# Side-chain swaps in a minibinder against ribose 5-phosphate isomerase B

The starting design is a helical minibinder of 92 residues, modelled against ribose 5-phosphate isomerase B from an unclassified member of Candidatus Dependentiae. Every structure and outcome here comes from computation, not measurement.

Target sequence: MKKIKIAIGADHRGFLLKEFLMKQSREFVRWIDCGAFTEENSNYPVFAHAVCEKILRGEADMGVLLCGTGAGMAMAANRKPGIYAAVAWEGIIARRVRQEDFCNVLVLPADYLDEERVVDVVSEWRCAHLKNSERYALRRAMIDDEKMGE

Starting design: MPQLTYDEIDAFLDRIYDVRRALQRQGRRPNNRRNQEIREALLETFLQLLERFVEIVENNPDKAAEYEEVIQDMKEFYRLFRREERERRRQQ

Predicted structure:
């Protein structure tokens, strides 16, 4: 069975959950650790950029980012063309952003998740089937090209 | 046989995902008779939905290729969960 490569990054607030997640699902996932590597205070955009670069270079298939609320990580990641980052704290939300919005970077609000919930959220996202309905593909294309929204 | 849209097929697939989520959560619950009965009922529902979904996809051959991978993933999830459930029962 071919493992999916997931780049993972977190600031100090997401560090412990990142370390926990990297021990999970190893029969299905090859984790690529983009830092942080300690609990010391750190600047989340560094890790958002590192994860996104792994995806854009084809070194990772998808990405996971963790910080306090997730909002800053999502903002930083979404500055990169080809990155579709979404914050999710519930398994059903994580599944739907993958299925409908083709989210390739899952952002986890570490302040609001525990170890049990975070495993569910990541599992729902990575196992989700991308929906083929024409409207989802159109909406994604409109996100990529402001002129198509006309 | 009426052809289904992607939306109709995907709506059925979402029902399978809902049961899968319930199974994943139930798999973490204590191994007592009540939880064993719940897990068995969910597994029966999951298999019934999956068998029906395979039939739906077969009856919509113009769209079938899009669902081959997810069908195999769901079959594998079922096999692995069944194996884990058998191991729980041996430890009881």
């Amino acid at each position: 069975m071919k493992k999916i490569k997931i780049a993972i990054g977190a600031d100090h607030r997401g560090f412990l959950l990142k370390e926990f997640l990297m021990k999970q699902s190893r029969e299905f996932v090859r984790w690529i650790d983009c830092g942080a590597f300690t609990e010391e205070n750190s600047n989340y955009p560094v890790f958002a950029h590192a994860v996104c670069e792994k995806i854009l270079r084809g070194e990772a298939d998808m990405g996971v980012l963790l910080c306090g609320t997730g909002a800053g990580m999502a903002m930083a990641a979404n500055r990169k063309p080809g990155i579709y980052a979404a914050v999710a704290w519930e398994g059903i939300i994580a599944r739907r952003v993958r299925q409908e919005d083709f989210c390739n970077v899952l952002v986890l609000p570490a302040d609001y998740l525990d170890e049990e919930r975070v495993v569910d959220v990541v599992s729902e996202w990575r196992c989700a089937h991308l929906k083929n309905s024409e409207r989802y593909a159109l909406r994604r294309a409109m996100i990529d090209d402001e002129k198509m929204g006309e | 046989m009426p052809q289904l849209t992607y939306d109709e097929i995907d709506a059925f697939l979402d029902r399978i995902y809902d049961v899968r989520r319930a199974l994943q959560r139930q798999g973490r619950r204590p191994n007592n008779r009540r939880n064993q009965e719940i897990r068995e009922a969910l597994l029966e529902t999951f298999l019934q939905l999956l068998e029906r979904f395979v039939e739906i996809v077969e009856n919509n051959p113009d769209k079938a290729a899009e669902y081959e991978e997810v069908i195999q993933d769901m079959k594998e999830f079922y096999r692995l969960f069944r194996r884990e459930e058998r191991e729980r029962r041996r430890q009881q």

Binder helix 1 supplies most of the interface. At its centre, Y17 lies against target R95, C127, A128 and H129. The binder's D7, D14 and D18 pair with target R135, K131 and R95, respectively. Farther along, the charges reverse, and binder R21 and R28 meet target E90 and D120. Helix 3 adds contacts with target N132, H129 and F28.

Each design is made from, and compared with, the incumbent: the best design so far.

## 1. R21→L

Predicted affinity rises with R21→L, and this design becomes the incumbent. On helix 1, the arginine forms a salt bridge with target E90 and rests against target I92 and E124. Leucine gives up the bridge and sits against target D120 and E124.

Meanwhile, binder R20 gains a hydrogen bond to target S123 and a salt bridge with target E124, and binder R29 pairs with target E116. The shorter side chain may let these neighbours settle closer to their partners.

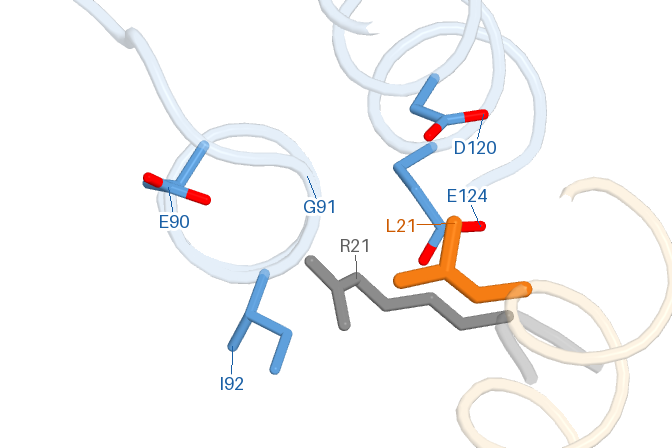
R21→L near target E90, G91, I92, D120 and E124, with the old side chain gray, the new one orange and target residues blue. Only one of the repeated predictions is pictured each time, with dashes for its possible hydrogen bonds; only those that persist from model to model count as bonds in the text.

## 2. V70→N

With V70→N on helix 3, predicted affinity falls sharply. Valine rests against target H129, whereas the asparagine design cannot be placed reliably on the target. A polar amide is probably a poor substitute for a small hydrophobic surface beside that ring.

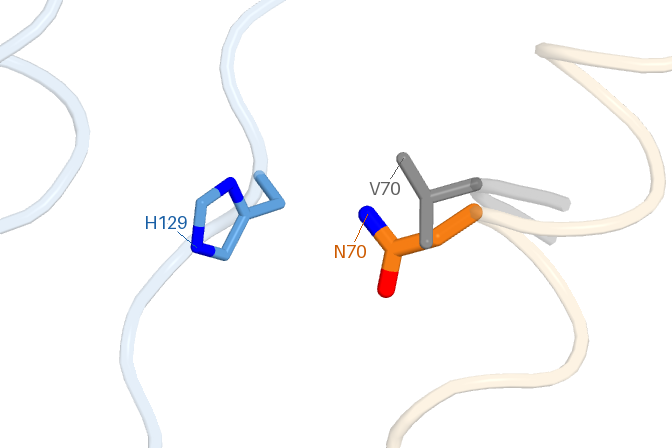
V70→N beside target H129.

## 3. Y17→Q

Y17→Q brings a large fall in predicted affinity. Tyrosine lies across target R95, C127, A128 and H129 and hydrogen-bonds to the target backbone at C127 and H129. Glutamine keeps only the bond to C127.

Binder D7 and R20 also lose polar contacts, while binder L80 now touches target E27 and binder E84 comes close to that like-charged residue. The broad aromatic ring seems to anchor the pose in a way a flexible amide cannot.

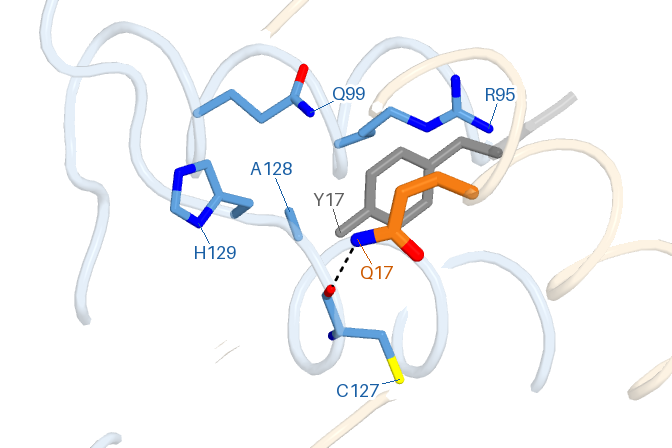
Y17→Q among target R95, Q99, C127, A128 and H129.

## 4. L21→N + R28→P

Predicted affinity falls steeply for L21→N + R28→P. In the incumbent, L21 touches target D120 and E124, and R28 forms salt bridges with target E116 and D120. The new design has no dependable pose. Proline removes a positive charge and may distort helix 1, while asparagine offers less hydrophobic surface. Either swap could be responsible.

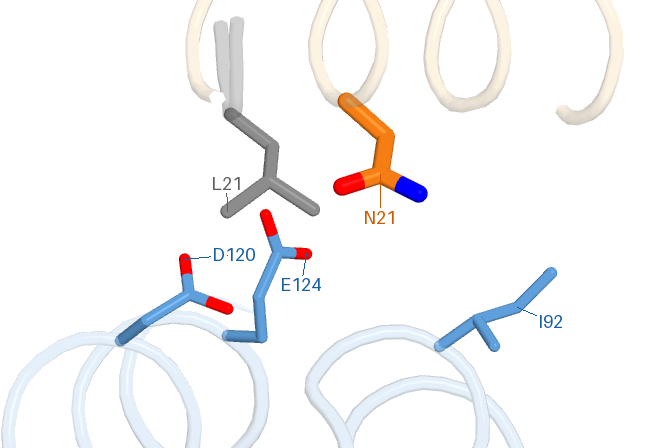
L21→N near target I92, D120 and E124.

## 5. D7→S + R25→K

The helix 1 pair D7→S + R25→K lowers predicted affinity. D7 hydrogen-bonds to target S133 and pairs with target R135, but serine holds neither. K25 still touches target D120, though without the salt bridge that R25 makes. Losing two charge pairs is a plausible cause, but their shares cannot be separated.

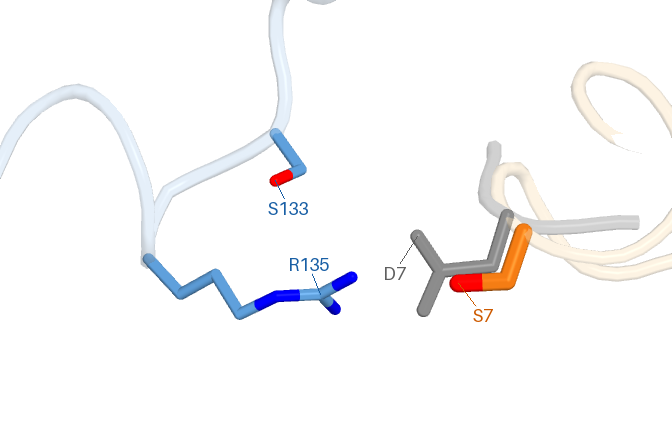
D7→S beside target S133 and R135.

## 6. R20→T

After R20→T, predicted affinity falls far below the incumbent's. This helix 1 arginine hydrogen-bonds to target S123, pairs with target E124 and leans on target C127. With threonine, no convincing complex emerges. A short, neutral side chain presumably lacks the reach and charge for all three jobs.

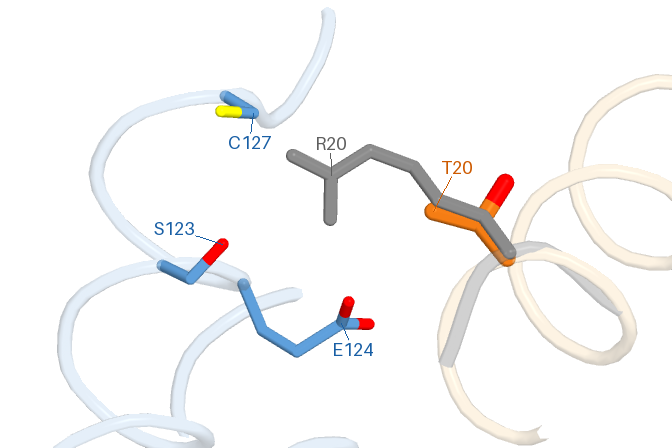
R20→T, laid onto the incumbent's pose, with target S123, E124 and C127.

## 7. V70→L

V70→L makes predicted affinity fall. Leucine still touches target H129, but binder Y17 loses its packing against target C127. The extra bulk may nudge the tyrosine out of place. The penalty is milder than with asparagine, suggesting that hydrophobicity helps here and that size also matters.

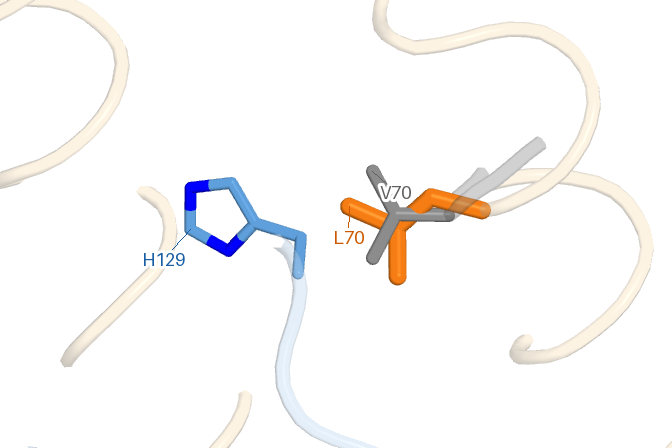
V70→L next to target H129.

## 8. D18→K

Predicted affinity drops heavily with D18→K. The aspartate, midway along helix 1, forms a salt bridge with target R95, and the lysine design finds no reliable placement. Reversing the charge likely turns attraction into repulsion right beside binder Y17.

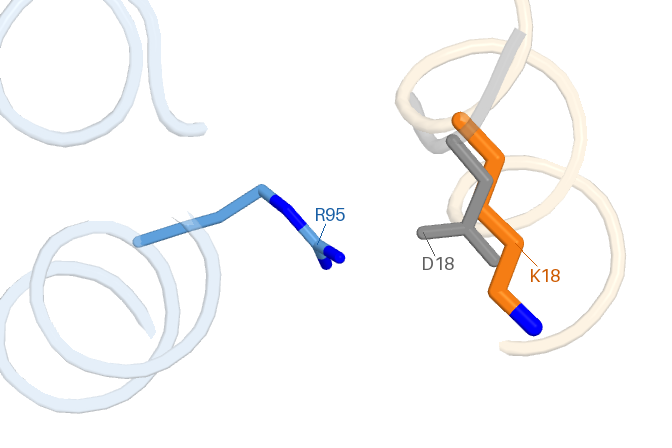
D18→K beside target R95.

## 9. L80→D

On helix 3, L80→D lowers predicted affinity. Leucine lies against target F28, whereas aspartate makes no lasting contact. Binder D7 also loses its hydrogen bond to target S133. A carboxylate favors water over a phenyl ring, which probably explains why this hydrophobic contact disappears.

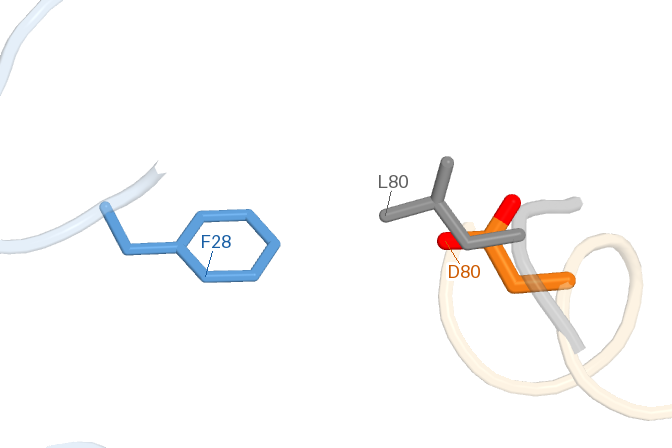
L80→D near target F28.

## 10. D7→M + L21→I

Together, D7→M + L21→I send predicted affinity sharply down. The pose is too uncertain to read new contacts from. Methionine cannot reproduce the aspartate's charge pair with target R135, and isoleucine, branched nearer the backbone, may fit less well against target D120 and E124. Neither swap is tested alone, so the blame remains unassigned.

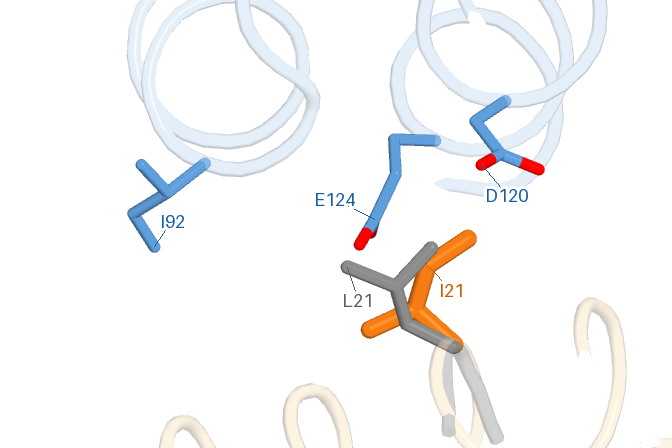
L21→I with target I92, D120 and E124.

## 11. D7→R + Y17→H

A large fall in predicted affinity follows D7→R + Y17→H. No trustworthy pose results. Arginine puts a positive charge where aspartate pairs with target R135. Histidine offers a smaller, more polar ring to the target surface around C127 and H129. Both changes could plausibly hurt.

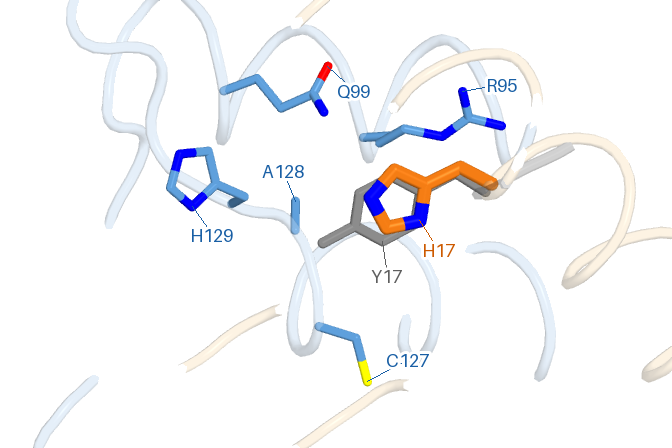
Y17→H, laid onto the incumbent's pose, with target R95, Q99, C127, A128 and H129.

## 12. D7→H

Predicted affinity falls with D7→H alone. The hydrogen bond to target S133 and the salt bridge with target R135 both go, and histidine finds no steady partner. This design isolates position 7 and suggests that its negative charge matters, consistent with the paired designs carrying serine, methionine or arginine there.

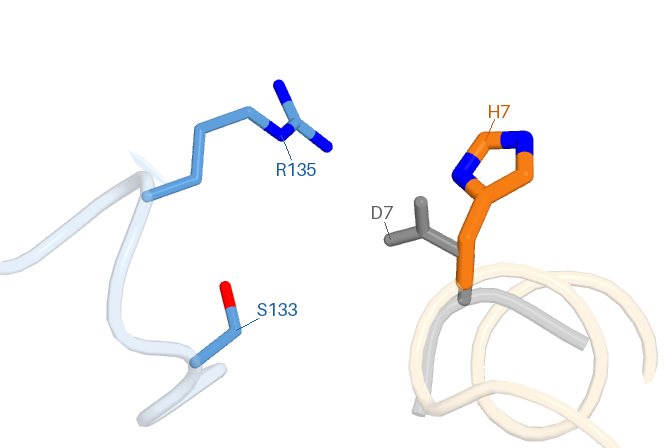
D7→H near target S133 and R135.

## 13. Y6→E + V57→F

For Y6→E + V57→F, predicted affinity declines. Y6, early in helix 1, rests on target N132, while glutamate only grazes target N132 and S133. Position 57, on helix 2, makes no sustained target contact with either side chain.

Binder D7, R29 and E66 also each lose a contact, with target S133, E116 and N132, respectively. Removing the ring may loosen this edge, though phenylalanine could instead disturb the binder's own packing.

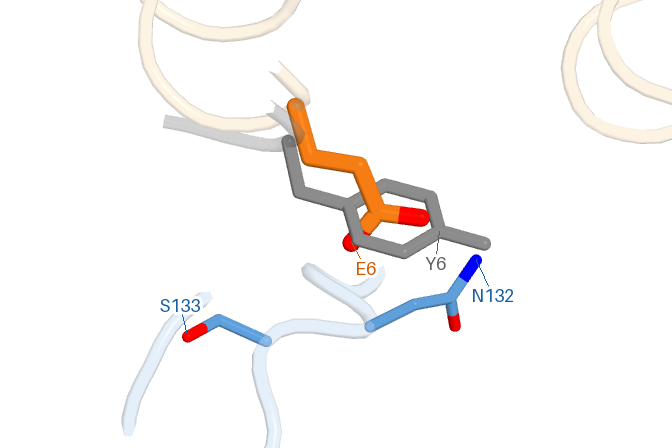
Y6→E beside target N132 and S133.

## 14. E66→D

On helix 3, E66→D raises predicted affinity, and the swap joins R21→L in the incumbent. Glutamate both touches and hydrogen-bonds to target N132. Aspartate, one methylene shorter, keeps the touch without the bond, and binder R29 loses its salt bridge with target E116. These contacts do not explain the gain.

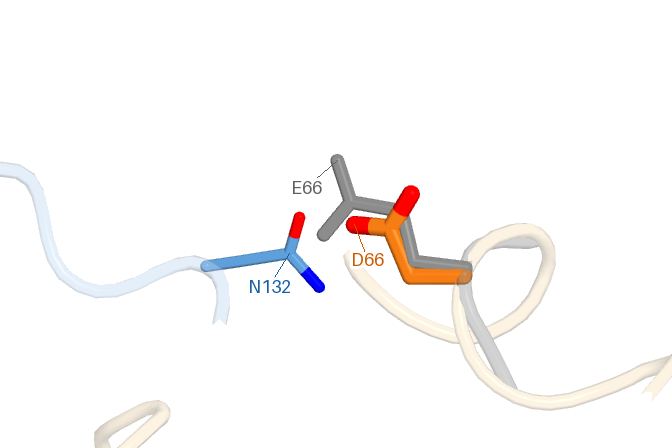
E66→D next to target N132.

## 15. D14→G

Predicted affinity falls a long way with D14→G. The aspartate hydrogen-bonds to target Q99 and pairs with target K131, and the glycine design has no well-defined position on the target. Glycine has no side chain for either interaction, and its flexibility may also weaken helix 1.

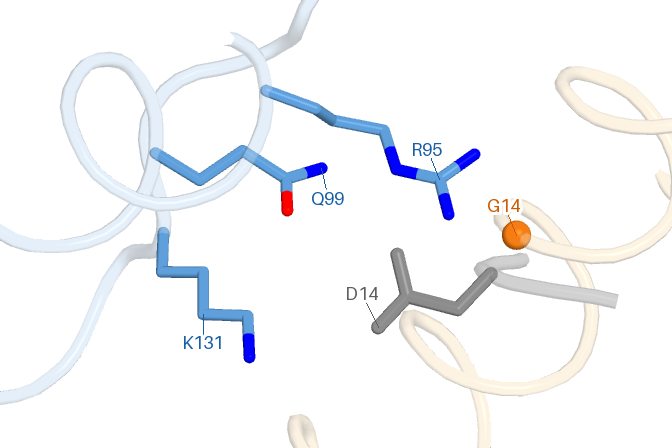
D14→G among target R95, Q99 and K131.

## 16. Q24→M + E69→R

With Q24→M + E69→R, predicted affinity rises, and both swaps enter the incumbent. On helix 1, glutamine's hydrogen bond to target S123 gives way to methionine packing against the same residue. Position 69, on helix 3, has no steady target contact before or after. Methionine may fit more snugly, or the charge reversal may act indirectly, so neither can take sole credit.

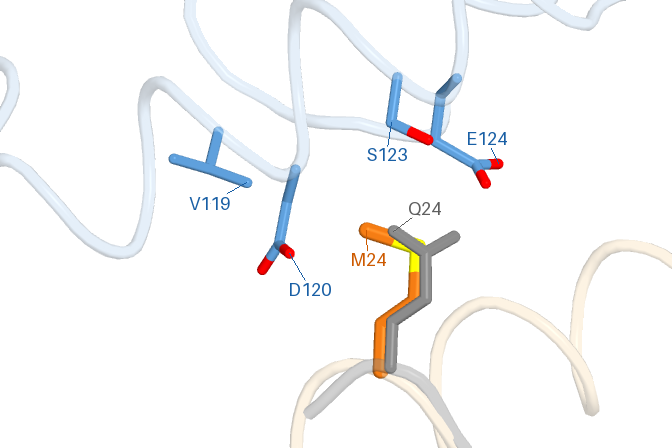
Q24→M near target V119, D120, S123 and E124.

## The best design

Design 16 carries R21→L + Q24→M + E66→D + E69→R. Its predicted affinity is far above that of the start, and its interface is modelled with confidence.

Final sequence: MPQLTYDEIDAFLDRIYDVRLALMRQGRRPNNRRNQEIREALLETFLQLLERFVEIVENNPDKAADYERVIQDMKEFYRLFRREERERRRQQ

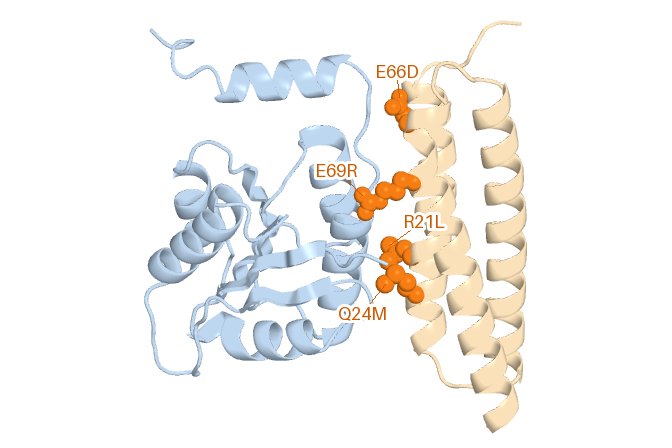
The whole final complex, with the target pale blue, the binder pale orange and the side chains that differ from the start as orange spheres.

## What this target wants from a binder

The predictions favor a tyrosine at binder position 17, lying across target R95 and C127 to H129 and bonding to the backbone there. Around it, they favor matched charges. Binder aspartates at 7, 14 and 18 face target R135, K131 and R95, and binder arginines at 20, 25 and 28 face target E124 and D120. The evidence for 25 and 28 comes only from paired swaps.

Hydrophobic side chains complete the modelled fit: leucine at 21, a compact valine at 70 against target H129, and leucine at 80 against target F28. Aspartate is preferred to glutamate at 66, while binder M24 and R69 are supported only as a pair.

The predictions argue against replacing the central tyrosine, removing or reversing the charges at 7, 14, 18 and 20, putting polar groups at 70 or 80, and enlarging 70. Glycine and proline within helix 1 also look risky. Still, not every polar contact needs keeping: the favored side chains at 21, 24 and 66 each give one up.